Engineer: How does a small protein grip a site where an exposed strand edge runs beside a helix, with greasy side chains lying among charged ones? The target is the Halobacterial output domain-containing protein from Natronobacterium, and the binder is a 64-residue minibinder.

Target sequence: MGRHDHNGTPGDAVVRAEQHESESRLQTILRAVAIEKNVSVGELSSLYEQIDPEAMVELLDRAERRNVETTIEFTFEGRRVAVSQDGTVRIRRLT

Starting binder: EVRMRFKRNDDDPEFMEDLIELFLRMVRKESPEERERLASAILELIREADSDDIIISARKPRGQ

Backbone model:
């Protein structure tokens, strides 16, 4: 089962992942990027080099509580990462 | 470049200002006072906008 990664996903996204109940927002991002790069999470650089991840989590949590559609997009590990308030993560390549 | 896209919420302007301030913290604007001033200014611009979808972009600071 391809899950949500590529099944029925049109457009530019290479990987799509949804946050699991046992997973933090940051873990979902790292898992999605690791899948796209075919590496383990431990091989990835720190998200802290790109953004303040605690501020991002609080921002998205507040948006989710208010049902406000919100997406944060940034570059990490040479990919473009889009994270939505509902826990969806989309990875696309820069080229 | 770090980008935030969100649906406008005219019923709760304090919440929108809080989101903008968190975005500025996320991209590490240096001063809490500067973040407050920028968030208020951005909120004023949003109130003048015609669109329900708001996009804010920023470059993260670099240790130059």
């Amino acid at each position: 089962m391809g899950r949500h990664d590529h099944n029925g996903t049109p457009g530019d996204a290479v990987v799509r992942a949804e946050q699991h109940e046992s997973e933090s927002r940051l873990q979902t991002i790292l898992r999605a990027v690791a899948i796209e790069k075919n590496v383990s999470v431990g091989e990835l650089s720190s998200l802290y080099e790109q953004i303040d991840p605690e501020a991002m989590v609080e921002l998205l949590d507040r948006a989710e509580r208010r049902n406000v559609e919100t997406t944060i997009e940034f570059t990490f590990e040479g990919r473009r990462v889009a994270v939505s308030q509902d826990g969806t993560v989309r990875i696309r390549r820069l080229t | 470049e770090v980008r935030m896209r969100f649906k406008r919420n005219d019923d709760d302007p304090e919440f929108m200002e809080d989101l903008i301030e968190l975005f500025l913290r996320m991209v590490r604007k240096e001063s809490p006072e500067e973040r407050e001033r920028l968030a208020s200014a951005i909120l004023e611009l949003i109130r003048e906008a015609d669109s329900d979808d708001i996009i804010i972009s920023a470059r993260k600071p670099r240790g130059q």

Analyst: All structures and outcomes here come from computation, not experiment. Initially, the binder's first strand pairs with the target's backbone at Glu69, Thr71 and Glu73, while its first helix lies along the target helix bearing Leu59 and Arg62. Each design edits the running best binder and is compared with it.

Engineer: What does Met26→Arg/Arg28→Tyr do?

Analyst: Predicted affinity falls sharply. The binder's helical Met26 nestles against target Ile51, Met56 and Ile72 and shares a backbone hydrogen bond with Asp52. Arginine merely rests against Ile51 and Asp52, while tyrosine loses loop residue Arg28's hydrogen bonds to the backbone of target Tyr48 and Ile51. Charge in a hydrophobic patch is plausibly costly, but neither edit is isolated.

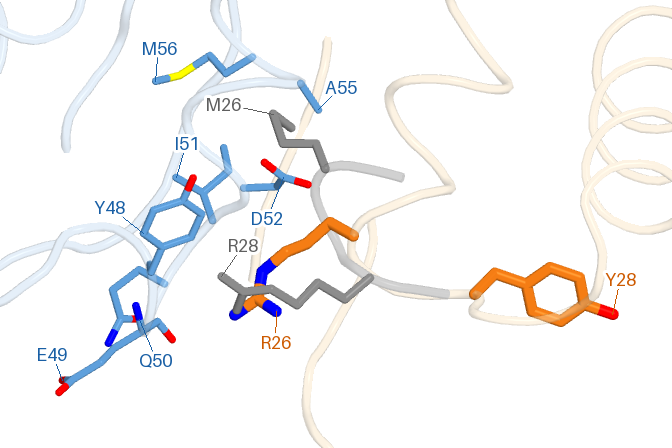
Met26→Arg/Arg28→Tyr near target Tyr48, Ile51, Asp52 and Met56, with old side chains gray, new ones orange and target residues blue. Here and below, any dashes link polar atoms that lie close in one sampled model; the discussion ignores those that don't recur across predictions.

Engineer: And Glu1→Asp/Asp12→Ser?

Analyst: Predicted affinity is about the same. At the binder's terminus, aspartate preserves the salt bridge to target Arg80. In the loop, Ser12 only grazes target Arg66, so the salt bridge Asp12 makes there appears dispensable.

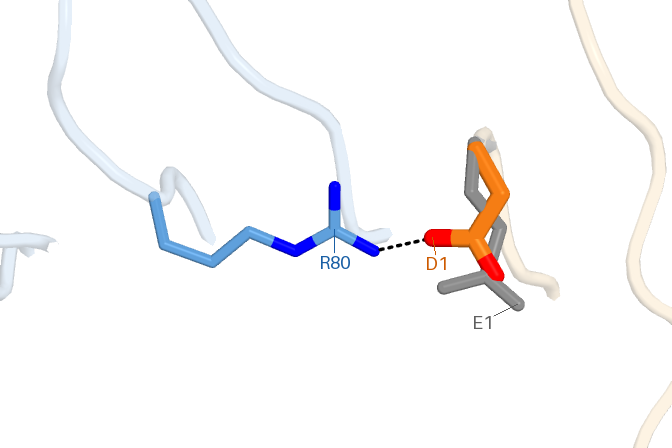
Glu1→Asp beside target Arg80.

Engineer: What about Lys60→Tyr, in a loop near the binder's other end?

Analyst: The calculation has no preference. Both side chains touch target Gln50. Tyrosine trades a hydrogen bond with the target backbone at Glu49 for one at Thr75, perhaps an even exchange.

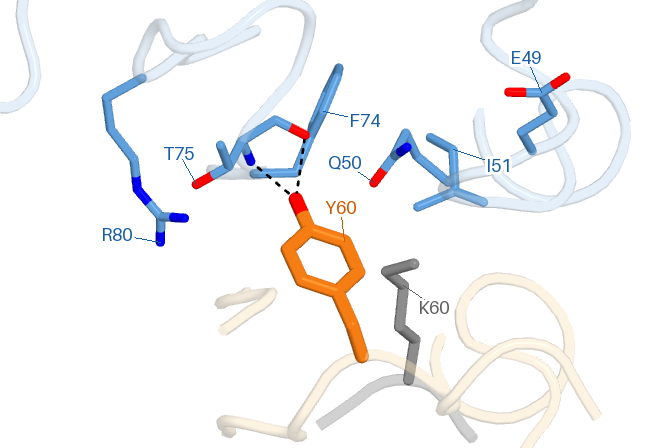
Lys60→Tyr near target Glu49, Gln50 and Thr75.

Engineer: How does Arg28→Ser fare?

Analyst: It is an equivalent predicted binder. Short serine gives up the loop's hydrogen bonds and packing with target Tyr48 and Ile51, while binder Met26 gains contact with target Ala55. Exposed hydrogen bonds compete with water, which may explain their small value.

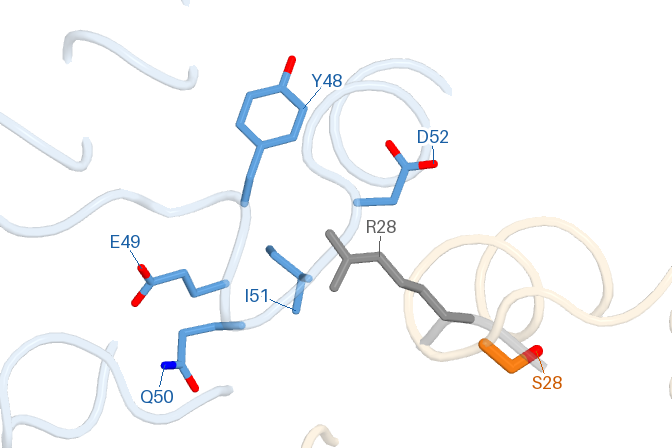
Arg28→Ser near target Tyr48 and Ile51.

Engineer: And Phe6→Leu, on the pairing strand?

Analyst: Predicted affinity holds steady. Leucine sits against target Thr70 as phenylalanine does, suggesting that this contact needs no aromatic ring.

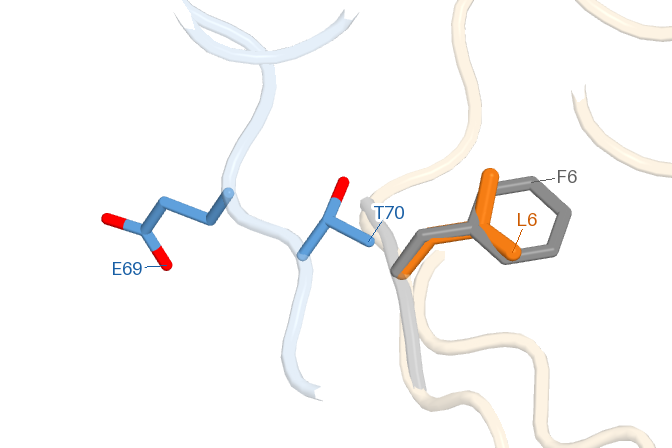
Phe6→Leu beside target Glu69 and Thr70.

Engineer: What about its neighbor, Arg5→Gln?

Analyst: That is computed to be neutral. This position hydrogen-bonds to target Thr71 through its backbone, which glutamine supplies equally well. The starting design remains the running best.

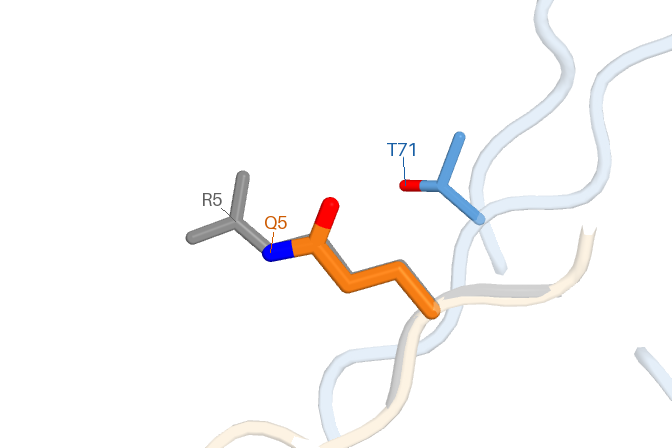
Arg5→Gln opposite target Thr71.

Engineer: What happens with Arg3→Ile/Phe15→Thr?

Analyst: Predicted affinity rises, and this becomes the running best. On the strand, Arg3 forms a salt bridge with target Glu73 but sits near the target's positive Arg80. Isoleucine removes both attraction and repulsion, keeps the backbone pairing, and has a branched shape that suits strands.

On the helix, Phe15 covers target Arg62, Arg66 and Val68, whereas threonine touches only Arg66. Binder Met16 now reaches target Val68, and binder Leu19 reaches target Arg62 and Ala63, although binder Glu1 loses its salt bridge. Reduced repulsion or helix repacking could explain the gain; neither edit can be credited alone.

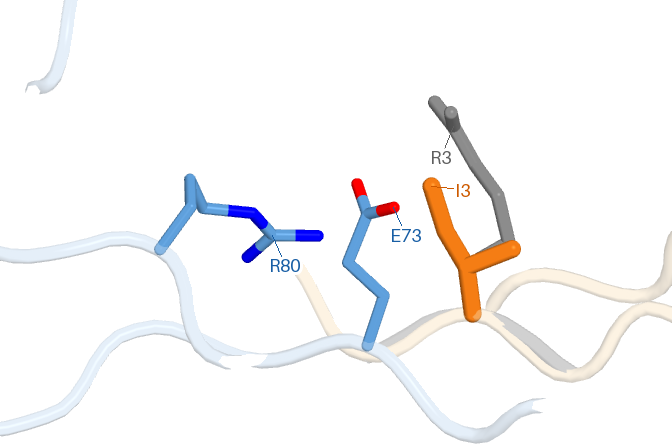
Arg3→Ile near target Glu73 and Arg80.

Engineer: From there, what does Val2→Lys/Leu22→Met do?

Analyst: It gives a far poorer predicted binder. Strand residue Val2 fits against target Ile51 and Phe74, which lysine only brushes. On the helix, Leu22 contacts target Glu58 and Leu59, while methionine contacts Leu59 and Arg62. The binder shifts, losing contacts from its Met16, Arg25 and Arg28. Charge beside a nonpolar patch, altered helix packing or both may be responsible.

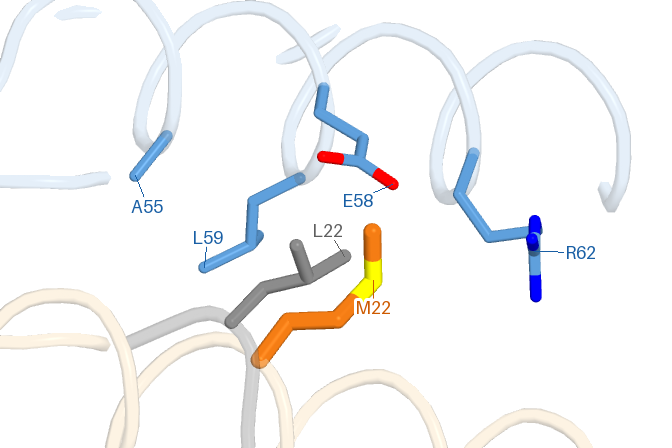
Leu22→Met near target Glu58, Leu59 and Arg62.

Engineer: And Arg25→Glu/Arg28→Leu?

Analyst: Predicted affinity hardly moves. Helix position 25 still touches target Ala55, but loses its salt bridge to Glu58 and brings negative charge near Asp52. Binder Leu28 makes no lasting contact. Solvent exposure may soften these changes.

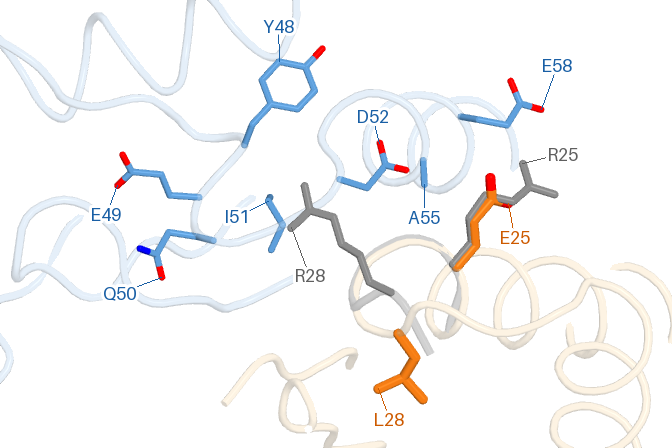
Arg25→Glu/Arg28→Leu near target Ile51, Asp52, Ala55 and Glu58.

Engineer: What about Leu19→Val, in the same helix?

Analyst: It is disfavored by the calculation. Leucine spans target Leu59, Arg62, Ala63 and Val68, while valine reaches only Leu59. Binder Met16 also loses target Val68. Both side chains are hydrophobic, so the likely problem is that valine is too short to fill the space.

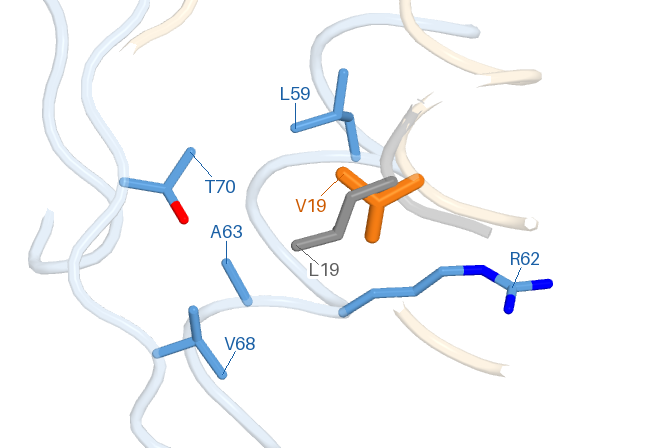
Leu19→Val among target Leu59, Arg62, Ala63 and Val68.

Engineer: How does Asp10→Gln fare?

Analyst: The edit is computed to be favorable and joins the running best. Neither residue at this loop position contacts the target consistently, so the contacts do not explain the gain.

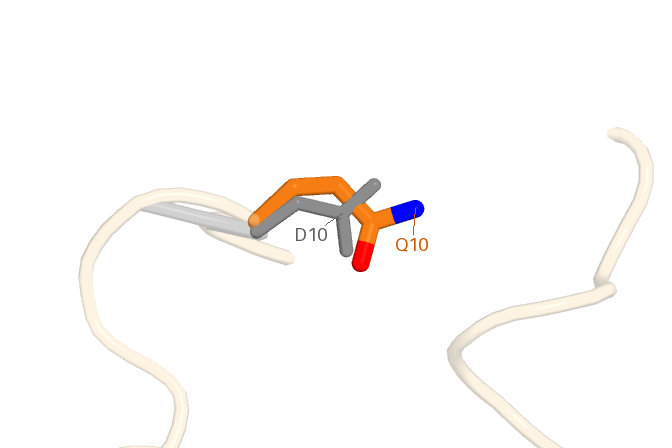
Asp10→Gln, with no target residue close enough to draw.

Engineer: And Met4→Phe/Met26→Val?

Analyst: Predicted affinity stays level. Phenylalanine on the strand meets the same target residues as methionine: Leu59, Thr70 and Ile72. Valine keeps target Ile51, Met56 and the backbone bond to Asp52, and exchanges Ile72 for Ala55. Binder Phe23 picks up target Ile72, apparently keeping the patch covered.

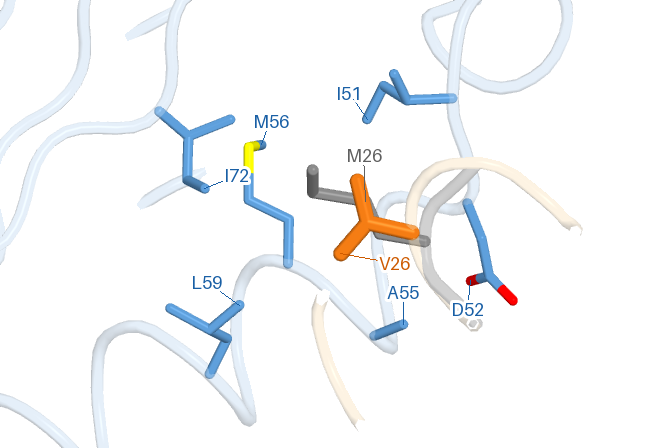
Met26→Val near target Ile51, Ala55, Met56 and Ile72.

Engineer: What about Met26→Val/Lys60→Tyr?

Analyst: The pair is neither favored nor disfavored by the calculation. Binder Val26 and Phe23 share the hydrophobic patch as before. Lys60 has no persistent contact in the running best, and tyrosine adds packing and a hydrogen bond with target Gln50, without evident net benefit.

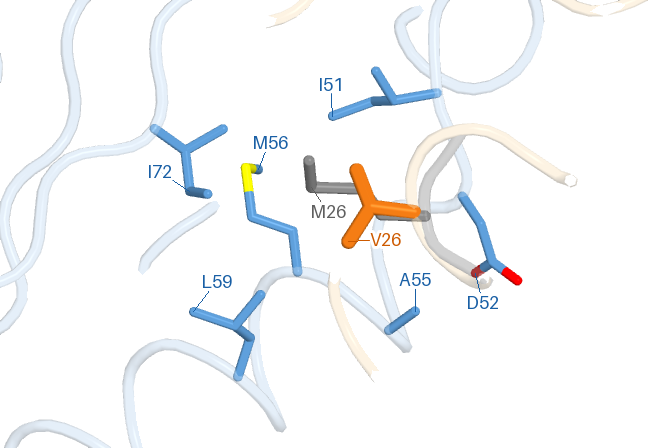
Met26→Val beside target Ile51, Asp52 and Met56.

Engineer: What does Asp18→Ser do?

Analyst: It leaves predicted affinity essentially unchanged. This helix position's salt bridge to target Arg62 becomes a hydrogen bond with close packing, so a neutral polar partner seems sufficient.

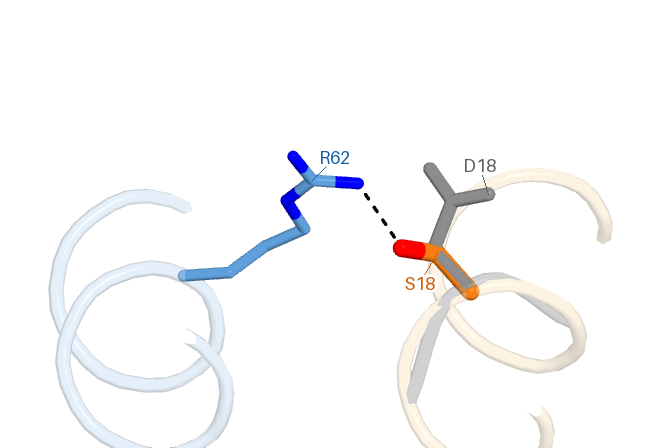
Asp18→Ser beside target Arg62.

Engineer: And Asp18→Glu/Met26→Val?

Analyst: This design is a comparable predicted binder. The longer acid still pairs with target Arg62, and valine again preserves hydrophobic contact while binder Phe23 covers target Ile72. Both edits conserve the local chemistry.

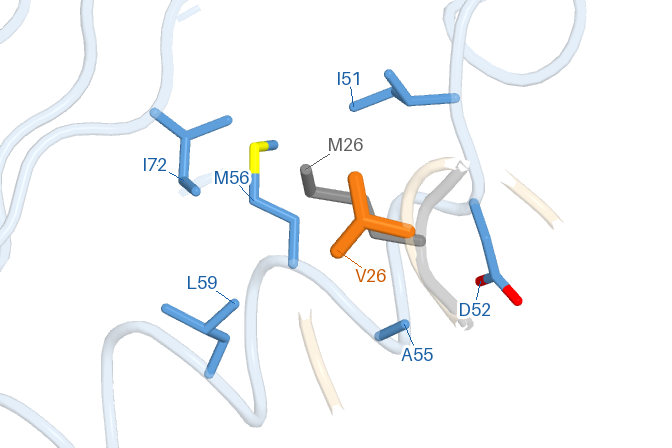
Met26→Val among target Ile51, Met56, Leu59 and Ile72.

Engineer: How about Ala49→Ser/Lys60→Tyr?

Analyst: Predicted affinity is lower. Binder loop position 49 has no regular target contact with either residue. Tyrosine gains target Gln50 and Ile51 and a hydrogen bond to the Thr75 backbone, while binder Met16 loses target Val68. Since tyrosine is tolerated in other designs, serine may act indirectly, but the contacts do not settle the cause.

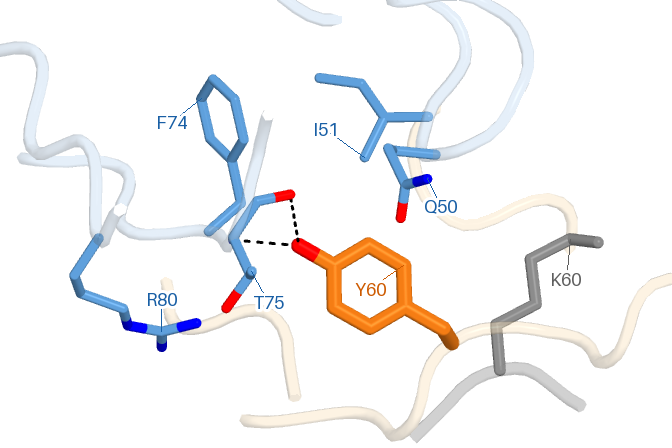
Lys60→Tyr near target Gln50, Ile51 and Thr75.

Engineer: What happens with Arg28→Glu?

Analyst: The charge reversal is computed to be neutral. The loop loses its hydrogen bonds to the backbone of target Tyr48 and Ile51. Binder Lys60 now bonds to that Tyr48, and binder Met26 touches target Ala55, possibly compensating.

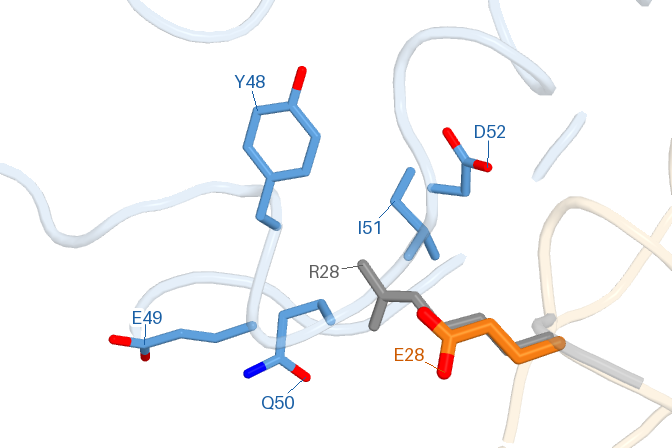
Arg28→Glu near target Tyr48, Ile51 and Asp52.

Engineer: And Asp18→Glu/Lys60→Tyr?

Analyst: There is little change in predicted affinity. Glutamate retains the salt bridge to target Arg62, and tyrosine leans on target Gln50, a contact that seems to add little.

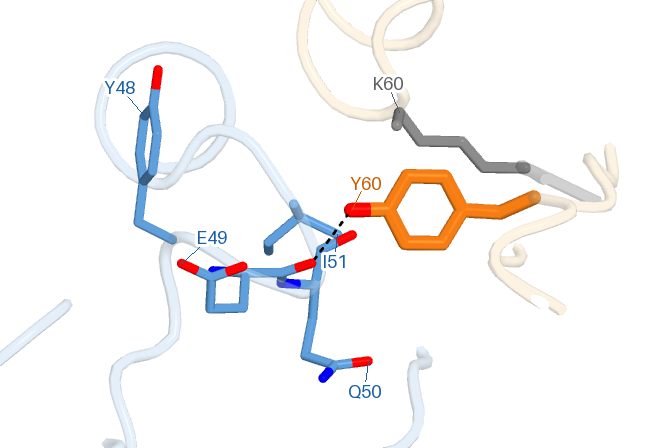
Lys60→Tyr near target Tyr48, Gln50 and Ile51.

Engineer: Which design is best overall?

Analyst: The one carrying Arg3→Ile/Asp10→Gln/Phe15→Thr. It is a better predicted binder than the start, with a confidently modelled interface.

Final binder: EVIMRFKRNQDDPETMEDLIELFLRMVRKESPEERERLASAILELIREADSDDIIISARKPRGQ

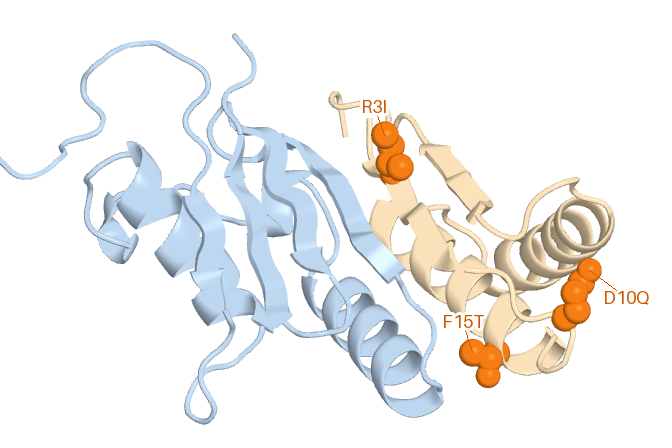
The final complex, with the target pale blue, the binder pale orange and side chains that differ from the start as orange spheres.

Engineer: So what does this target want from a binder?

Analyst: The predictions favor backbone pairing beside a well-filled hydrophobic core. Binder positions 3, 5 and 7 pair with the target strand. Around them belong nonpolar side chains: valine at binder position 2 against target Phe74, methionine or phenylalanine at 4, and phenylalanine or leucine at 6. On the binder helix, position 19 has the clearest preference, for leucine's reach toward target Ala63 and Val68. Leucine at 22 and methionine or valine at 26 complete the core. Isoleucine at 3 together with threonine at 15 is favored, as is glutamine at 10.

The binder's polar rim, including positions 12, 18, 25 and 28, tolerates varied edits, and extra contacts from position 60 bring no predicted gain. The predictions argue against shortening Leu19 and against combining serine at 49 with tyrosine at 60. They also suggest keeping positive charge out of positions 2 and 26: both large losses in predicted affinity involve it, though each comes with a second edit.